The target was the acyl carrier protein of Streptomyces tsukubensis.

Target sequence: MDAPTLSGRAALTDGPAPAVVVHSRAELSRTVRTAVSDVLGTEMDDISETTDLQSDFDIDSLELMDVGARLENVLRVKIQVSDLLEARTVGDAVDLLEKRLGRTA

Starting minibinder sequence: ESEEELKRIFENWEFSEEELTTILRNFIRKYKRKAGRKFPFPPSGPGDFDNLEDLLKAAKEAIEAFADEISSDRLPILRHLIKKLEEIIERRR

Here is the predicted structure of the unmutated complex.
Amino acid sequence: MDAPTLSGRAALTDGPAPAVVVHSRAELSRTVRTAVSDVLGTEMDDISETTDLQSDFDIDSLELMDVGARLENVLRVKIQVSDLLEARTVGDAVDLLEKRLGRTA
Amino acid sequence: ESEEELKRIFENWEFSEEELTTILRNFIRKYKRKAGRKFPFPPSGPGDFDNLEDLLKAAKEAIEAFADEISSDRLPILRHLIKKLEEIIERRR
């Protein structure tokens, strides 16, 4: 009974979002874990958000700066050195990134 | 090259005096732990790192002592931090 030939911009499955890049938490978590894996040589499967970078992997401040620089490069986000020094777990790092990226979005 | 991109990022980072000292002391402590008791920190005396000049000297000595153990990815970071600490010291003179 009704077959509206519709008008309008149906299928609004436009392409990707505007130029502003917004990352999901899952995507940010994967990005952080990838950077840690690259710097320390650990497997991604051994890294979770509860991973304590110092206690579990003996990360030092130089390795942490390397991780931070990789994250800034990949995500195009400005990272505060003080935030890096205070992050203890991978989840802490993801939380900080969400705060920076969410406030920009 | 990714190493060059990371170097440019480090060069644009700003470090407070407190952040520089925290980072450099952590570096010295980790390499002292790796070397066992051969590295003189903290045995250089309780005042060796009370001022920035003593910290700078200790960091340079640690780099020389552990040059072969510091990865090429990390040396640019250390050189940049040492340069920043030198700039702070020079500004105070």

Every structure and binding outcome described here came from computation, and none was measured in an experiment.

Trial 1 made two substitutions in the starting design, E14D and K30E. Binder Glu14, in a loop, had only grazed target Val81. Lys30, on binder helix 2, had formed salt bridges with target Asp60 and Glu63 and a hydrogen bond to the backbone of Asp58. Predicted binding was greatly reduced, and the starting design remained the template, the best design so far and the basis for new substitutions. The variant could not be placed reliably on the target. Reversing a charge beside three acidic residues was the likeliest cause, although the substitutions were not tested separately.

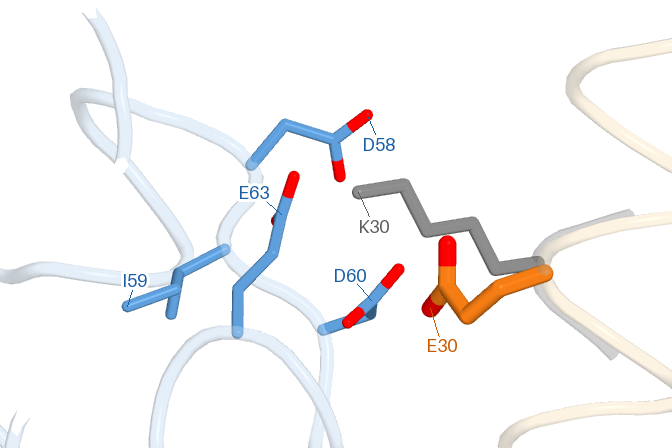
Binder substitution K30E with target Asp58, Ile59, Asp60 and Glu63, showing the old side chain in gray, the new one in orange and target residues in blue. The close-ups each come from a single predicted structure, whose polar contacts are dashed; some don't hold up in repeat predictions, and the text doesn't count them.

Trial 2 combined Y31R and R74Q. Binder Tyr31, on helix 2, had brushed target Asp60. Arg74, on binder helix 4, had lain against target Leu62 and Glu63, with a salt bridge to Asp66 and a hydrogen bond to the Val39 backbone. The pair scored above the template and replaced it. The new Arg31 formed salt bridges with target Asp60 and Glu63, while binder Lys30 turned from those residues to pair with target Asp58. Binder Gln74 still touched target Leu62 and hydrogen-bonded to Asp66. Extra positive charge at the acidic patch plausibly helped, but neither substitution could be credited alone.

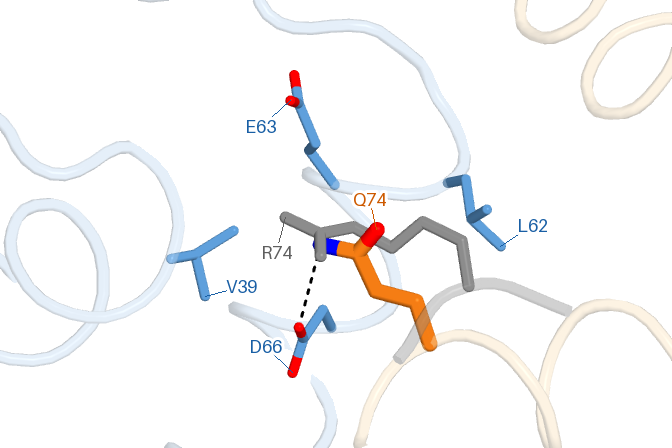
Binder substitution R74Q with target Val39, Leu62, Glu63 and Asp66.

Trial 3 introduced E1M at the binder's N-terminus, where Glu1 had made no lasting contact with the target. Predicted binding was weaker, and the template was kept. Met1 rested against target Arg70 and Asn73. Elsewhere, binder Lys30 returned to its original salt bridges, and binder Lys34 lost contact with target Asp58. These shifts did not clearly explain the decline.

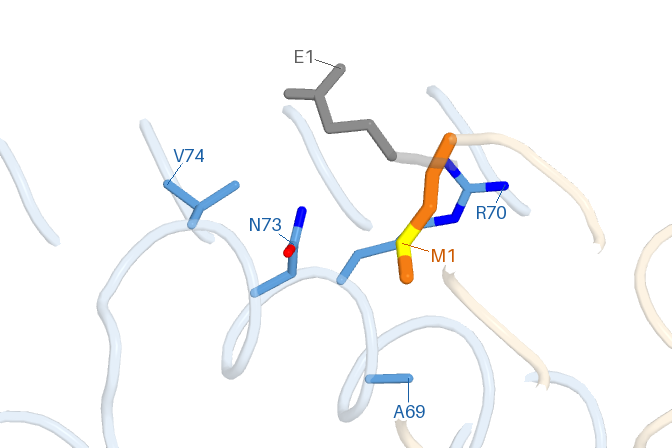
Binder substitution E1M near target Ala69, Arg70, Asn73 and Val74.

Trial 4 shortened two side chains on binder helix 1 with E5A and I9A. Glu5 had touched target Asn73, and Ile9 had covered target Ala69, Glu72 and Asn73. The variant was a much poorer predicted binder and was set aside. Ala5 no longer reached the target consistently, Ala9 met only target Ala69, and binder Leu6 lost contact with target Arg70. Thinner packing between the two helices probably caused the loss, though each alanine's share was unknown.

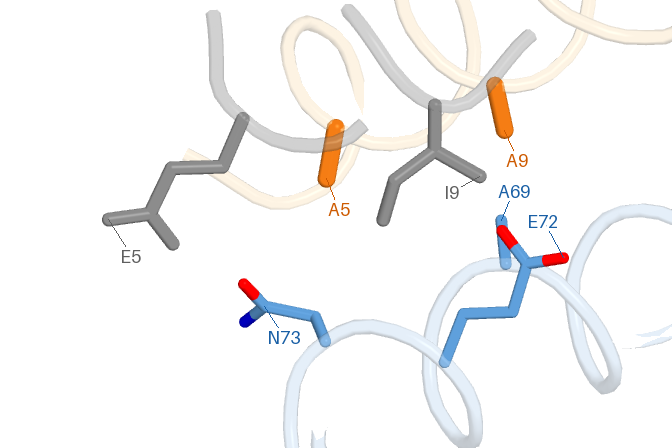
Binder substitutions I9A and E5A opposite target Ala69, Glu72 and Asn73.

Trial 5 tested E69D on binder helix 3, where Glu69 had no regular partner on the target. Predicted binding was improved, and this variant became the template. Asp69 kept the negative charge on a shorter side chain and likewise stayed clear of the target. The only interface change was that binder Lys34 stopped touching target Asp58, so the contacts did not explain the gain.

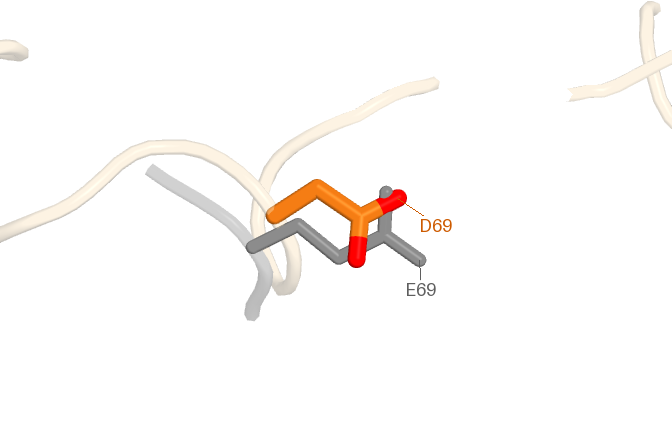
Binder substitution E69D, with no target residue near enough to be drawn.

In trial 6, E19Q neutralized a residue on binder helix 2 that had lain against target Val81, Ser82 and Leu85. Predicted binding was essentially unchanged, so the template kept Glu19. Gln19 touched target Val81 and Leu85, and binder Lys34 regained contact with target Asp58, including a hydrogen bond to its backbone. The charge at position 19 appeared dispensable when a polar side chain of similar shape took its place.

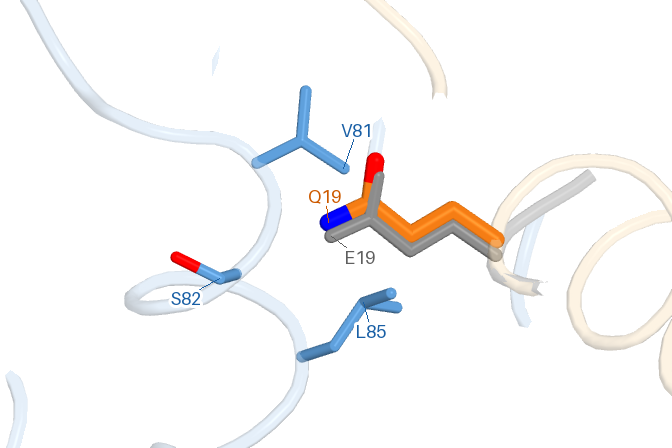
Binder substitution E19Q with target Val81, Ser82 and Leu85.

Trial 7 paired E3P with N26D. Glu3, early in binder helix 1, had sat outside the interface. Asn26, on binder helix 2, had rested against target Ser61 and hydrogen-bonded to its backbone. The variant scored about level with the template and was not adopted. Pro3 stayed off the target, while Asp26 bonded to the side chain of target Ser61, whose hydroxyl can donate to a carboxylate. Binder Ile23 and Phe27 lost their backbone hydrogen bonds to that serine, whereas binder Lys30 gained a salt bridge with target Glu63. Such gains and losses may have offset one another.

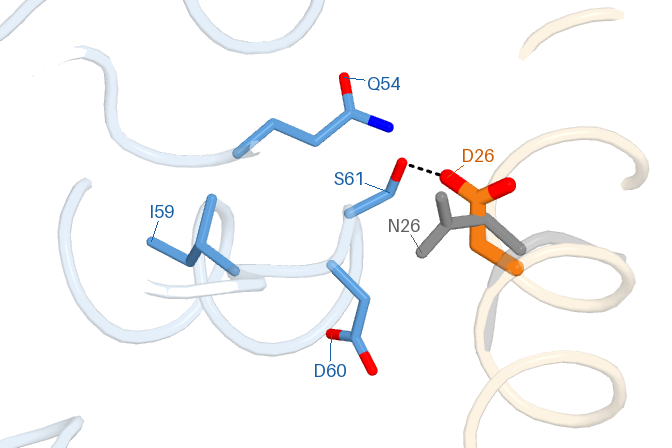
Binder substitution N26D with target Gln54, Ile59, Asp60 and Ser61.

Trial 8 placed T22F and K34R on binder helix 2. Thr22 had made no persistent target contact, and Lys34 had only skimmed target Asp58, Asp60 and Glu63. The result was a better predicted binder, and both substitutions entered the template. Phe22 settled against target Leu85. Arg34 formed salt bridges with target Asp60 and Glu63 and a hydrogen bond to the Asp58 backbone. An aromatic ring suits an exposed leucine, and a guanidinium group can engage several oxygens at once, so either substitution or both could have contributed.

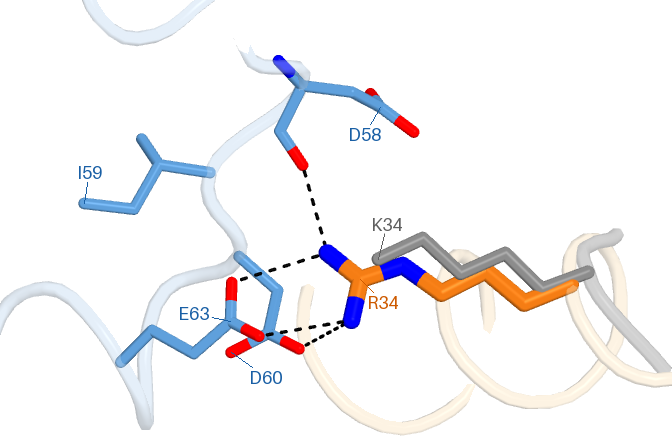
Binder substitution K34R with target Asp58, Ile59, Asp60 and Glu63.

Trial 9 made F15R in the loop following binder helix 1, where Phe15 had leaned on target Val81. It scored far below the template and was discarded. Arg15 found no stable partner on the target, and binder Leu6, Ile9 and Trp13 lost contacts with target Arg70, Asn73 and Gly68, respectively. The spread of these losses suggested that a charged residue at this hydrophobic site had unsettled the loop and the neighboring helix.

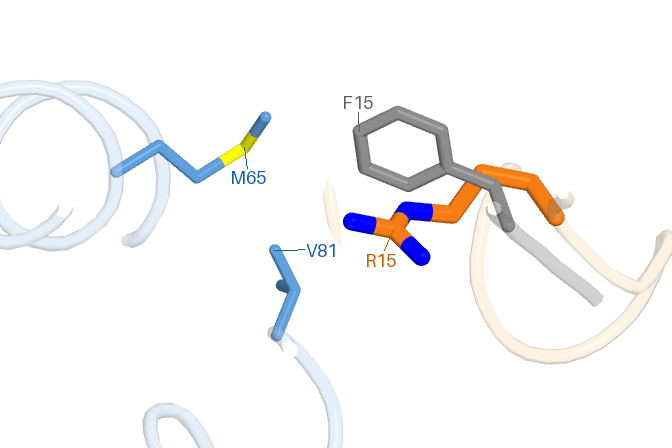
Binder substitution F15R beside target Met65 and Val81.

Trial 10 applied I9T to the helix 1 isoleucine that had spanned target Ala69, Glu72 and Asn73. There was little change in predicted binding, and the template stood. Thr9 touched only target Glu72, against which binder Trp13 now also rested. Threonine is branched at the beta carbon like isoleucine and may have preserved enough bulk. Its tolerance suggested that fewer contacts at position 9 did not by themselves explain trial 4.

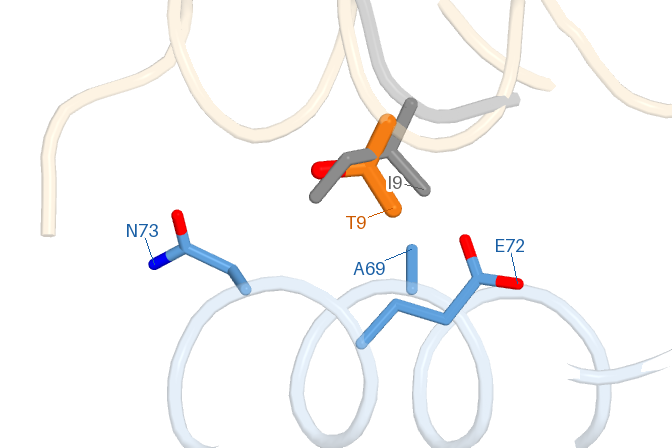
Binder substitution I9T with target Ala69, Glu72 and Asn73.

Trial 11 combined E19R and L78V. Binder Glu19 had contacted target Ser82 and Leu85, while Leu78, on binder helix 4, had met target Leu62. Predicted binding was reduced, and neither substitution was retained. Arg19 kept target Ser82 but lost Leu85, and Val78 still reached target Leu62. The missing leucine contact or a looser fit by the shorter valine could have been responsible.

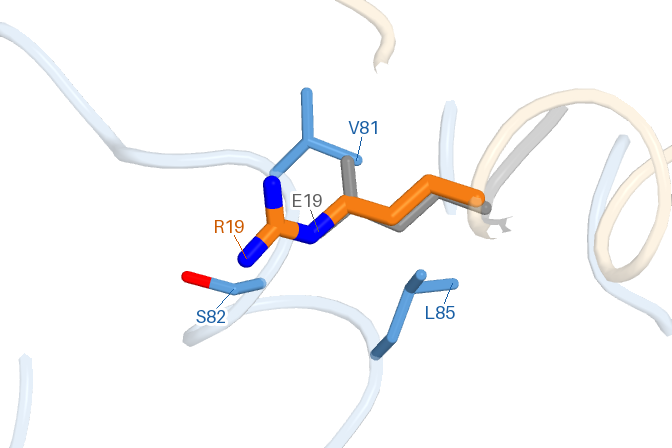
Binder substitution E19R with target Val81, Ser82 and Leu85.

Trial 12 tested E5D together with F27Y. In this template, binder Glu5 had only brushed target Asn73. Phe27, on binder helix 2, had pressed against target Leu62 while its backbone hydrogen-bonded to Ser61. The pair gave weaker predicted binding and was dropped. Asp5 remained at the fringe of target Asn73, while Tyr27 touched target Asp60 and Leu62 but lacked the bond to Ser61. Accommodating the added hydroxyl may have shifted the helix, although an effect of E5D was not excluded.

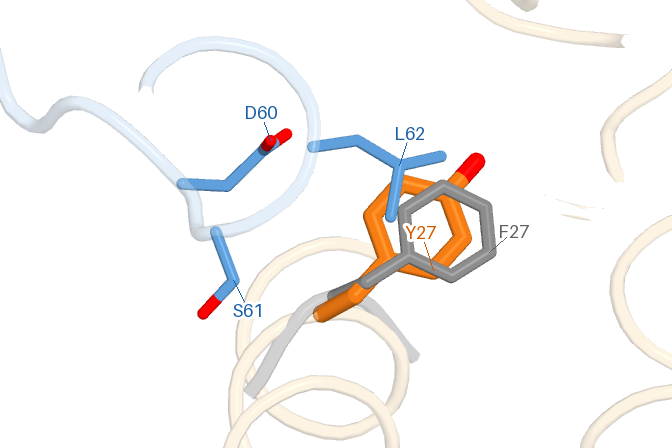
Binder substitution F27Y with target Asp60, Ser61 and Leu62.

In trial 13, E19F put an aromatic ring in place of the binder glutamate that had touched target Ser82 and Leu85. Predicted binding was far weaker, leaving the template in place. Phe19 contacted only target Ser82, although binder Phe15 and Leu81 now reached target Met65 and binder Trp13 lay against target Glu72. Phenylalanine, like arginine, had lost the target Leu85 contact that glutamine preserved. Bulkier side chains therefore seemed to fit position 19 poorly, even when contacts appeared elsewhere.

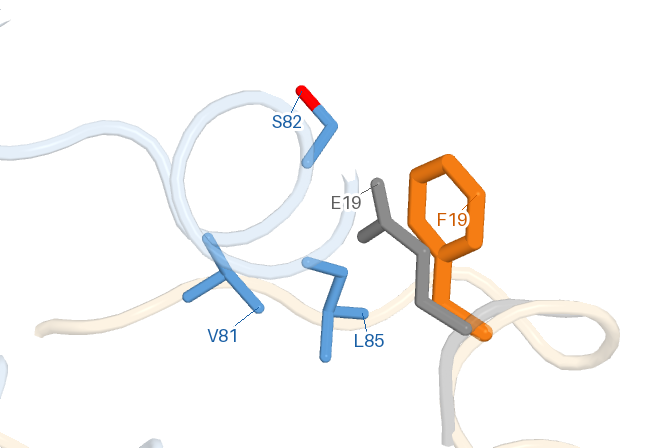
Binder substitution E19F with target Val81, Ser82 and Leu85.

Trial 14 changed two binder loop residues through F15I and S44E. Phe15 had rested on target Val81, and Ser44 had been away from the interface. Predicted binding held about steady, and the substitutions were not carried forward. Ile15 made only glancing contact with target Met65 and Val81, and Glu44 made none that lasted. Set beside the arginine result, this suggested that hydrophobic character mattered more at position 15 than an aromatic ring.

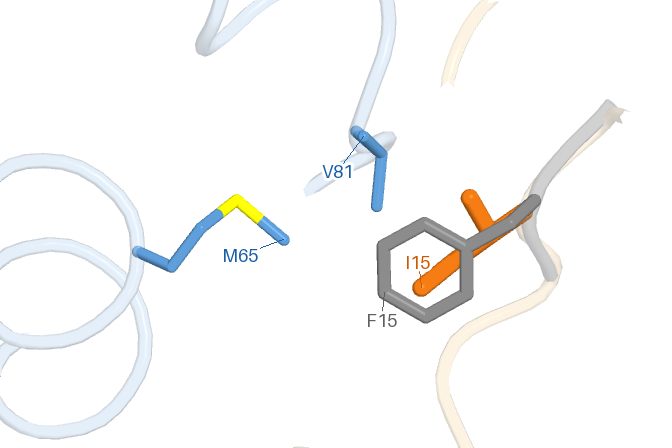
Binder substitution F15I beside target Met65 and Val81.

Trial 15 introduced Q74M on binder helix 4. Gln74 had lain across target Leu62, Glu63 and Asp66, hydrogen-bonding to the last of these. The variant was a poorer predicted binder, so glutamine stayed. Met74 touched the same residues but could not donate a hydrogen bond. Arginine and glutamine had both offered target Asp66 a polar partner, and the lack of one was the probable cost.

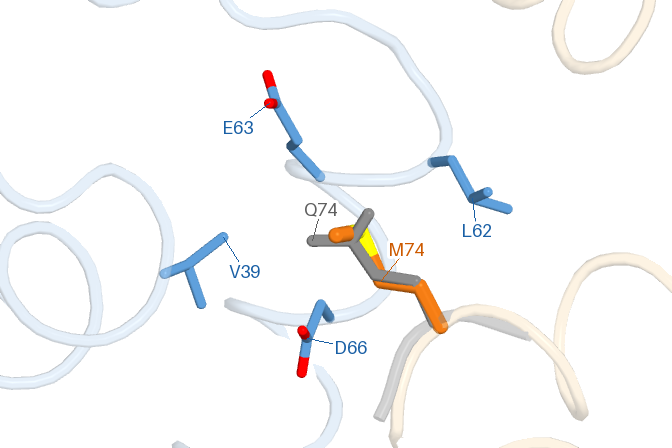
Binder substitution Q74M with target Val39, Leu62, Glu63 and Asp66.

In trial 16, L78Y enlarged the helix 4 leucine that had met target Leu62. Predicted binding was sharply reduced, and the template was retained. No dependable arrangement of the complex emerged, so new contacts could not be read. Tyrosine may have been too large or too polar for the space beside target Leu62, a residue also contacted by binder Phe27, Gln74 and Ile77.

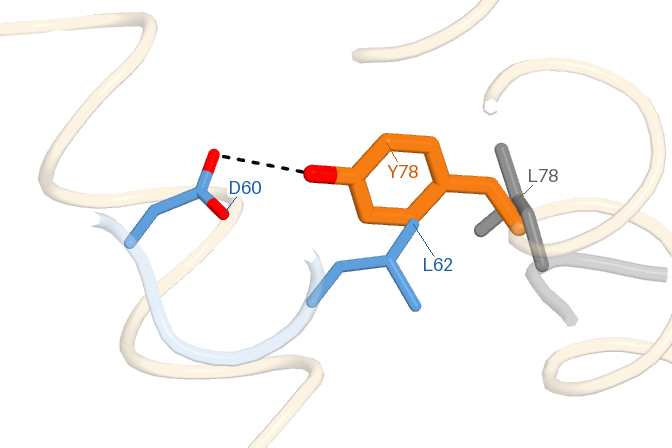
Binder substitution L78Y near target Asp60 and Leu62.

Trial 17 made F27M and R34M on binder helix 2. Phe27 had contacted target Leu62 and, through its backbone, Ser61. Arg34 had paired with target Asp60 and Glu63 and bonded to the Asp58 backbone. The variant scored below the template and was not kept. Met27 preserved the phenylalanine's contacts, but Met34 disengaged from the target, and binder Lys30 took up a bond to the backbone of target Asp58. The lost salt bridges were the more evident explanation, though R34M was not tested alone.

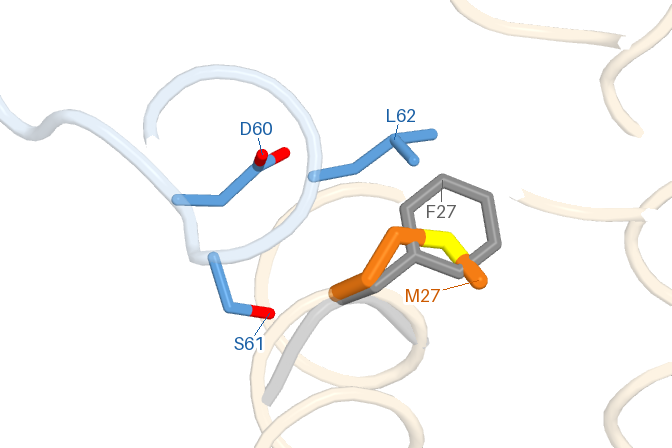
Binder substitution F27M with target Asp60, Ser61 and Leu62.

The best design overall was the template from trial 8, carrying T22F, Y31R, K34R, E69D and R74Q. It was a far better predicted binder than the starting design, and its interface was modelled with confidence.

Final minibinder sequence: ESEEELKRIFENWEFSEEELTFILRNFIRKRKRRAGRKFPFPPSGPGDFDNLEDLLKAAKEAIEAFADDISSDQLPILRHLIKKLEEIIERRR

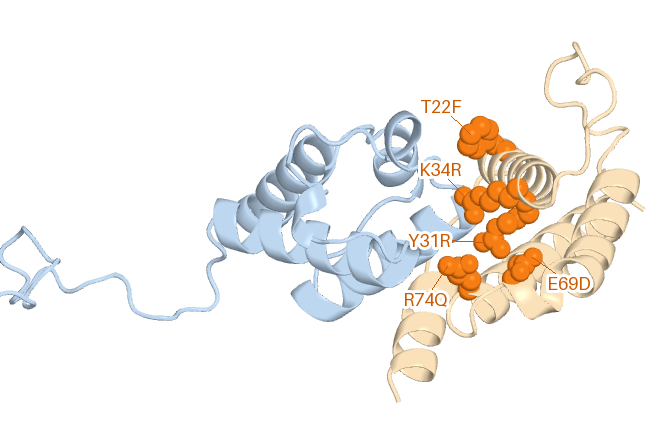
The whole final complex, with the target in pale blue, the binder in pale orange and side chains that differ from the start as orange spheres.

The predictions favored a binder that met the target's acidic Asp58, Asp60 and Glu63 with positive charge, supplied here by Lys30, Arg31, Arg33 and Arg34 on helix 2. They also favored hydrophobic cover beside that patch: binder Phe27, Ile77 and Leu78 around target Leu62, binder Phe22 and Ile23 on target Leu85, and binder Leu6, Ile9 and Trp13 along the target helix from Met65 to Asn73. Binder position 15, near target Val81, was suited by a nonpolar side chain, and position 19 by glutamate or glutamine. Hydrogen bonds completed the modelled interface, joining binder Trp13, Asn26 and Gln74 to target Glu72, Ser61 and Asp66, respectively.

Among single binder substitutions, the predictions strongly disfavored arginine at 15, phenylalanine at 19 and tyrosine at 78, and also disfavored methionine at 1 or 74. Paired substitutions gave less certain warnings against an acid at 30, loss of charge at 34, tyrosine at 27 and alanines at both 5 and 9. Added contacts alone did not ensure stronger predicted binding, which seemed to depend more on matching each site's charge and available space.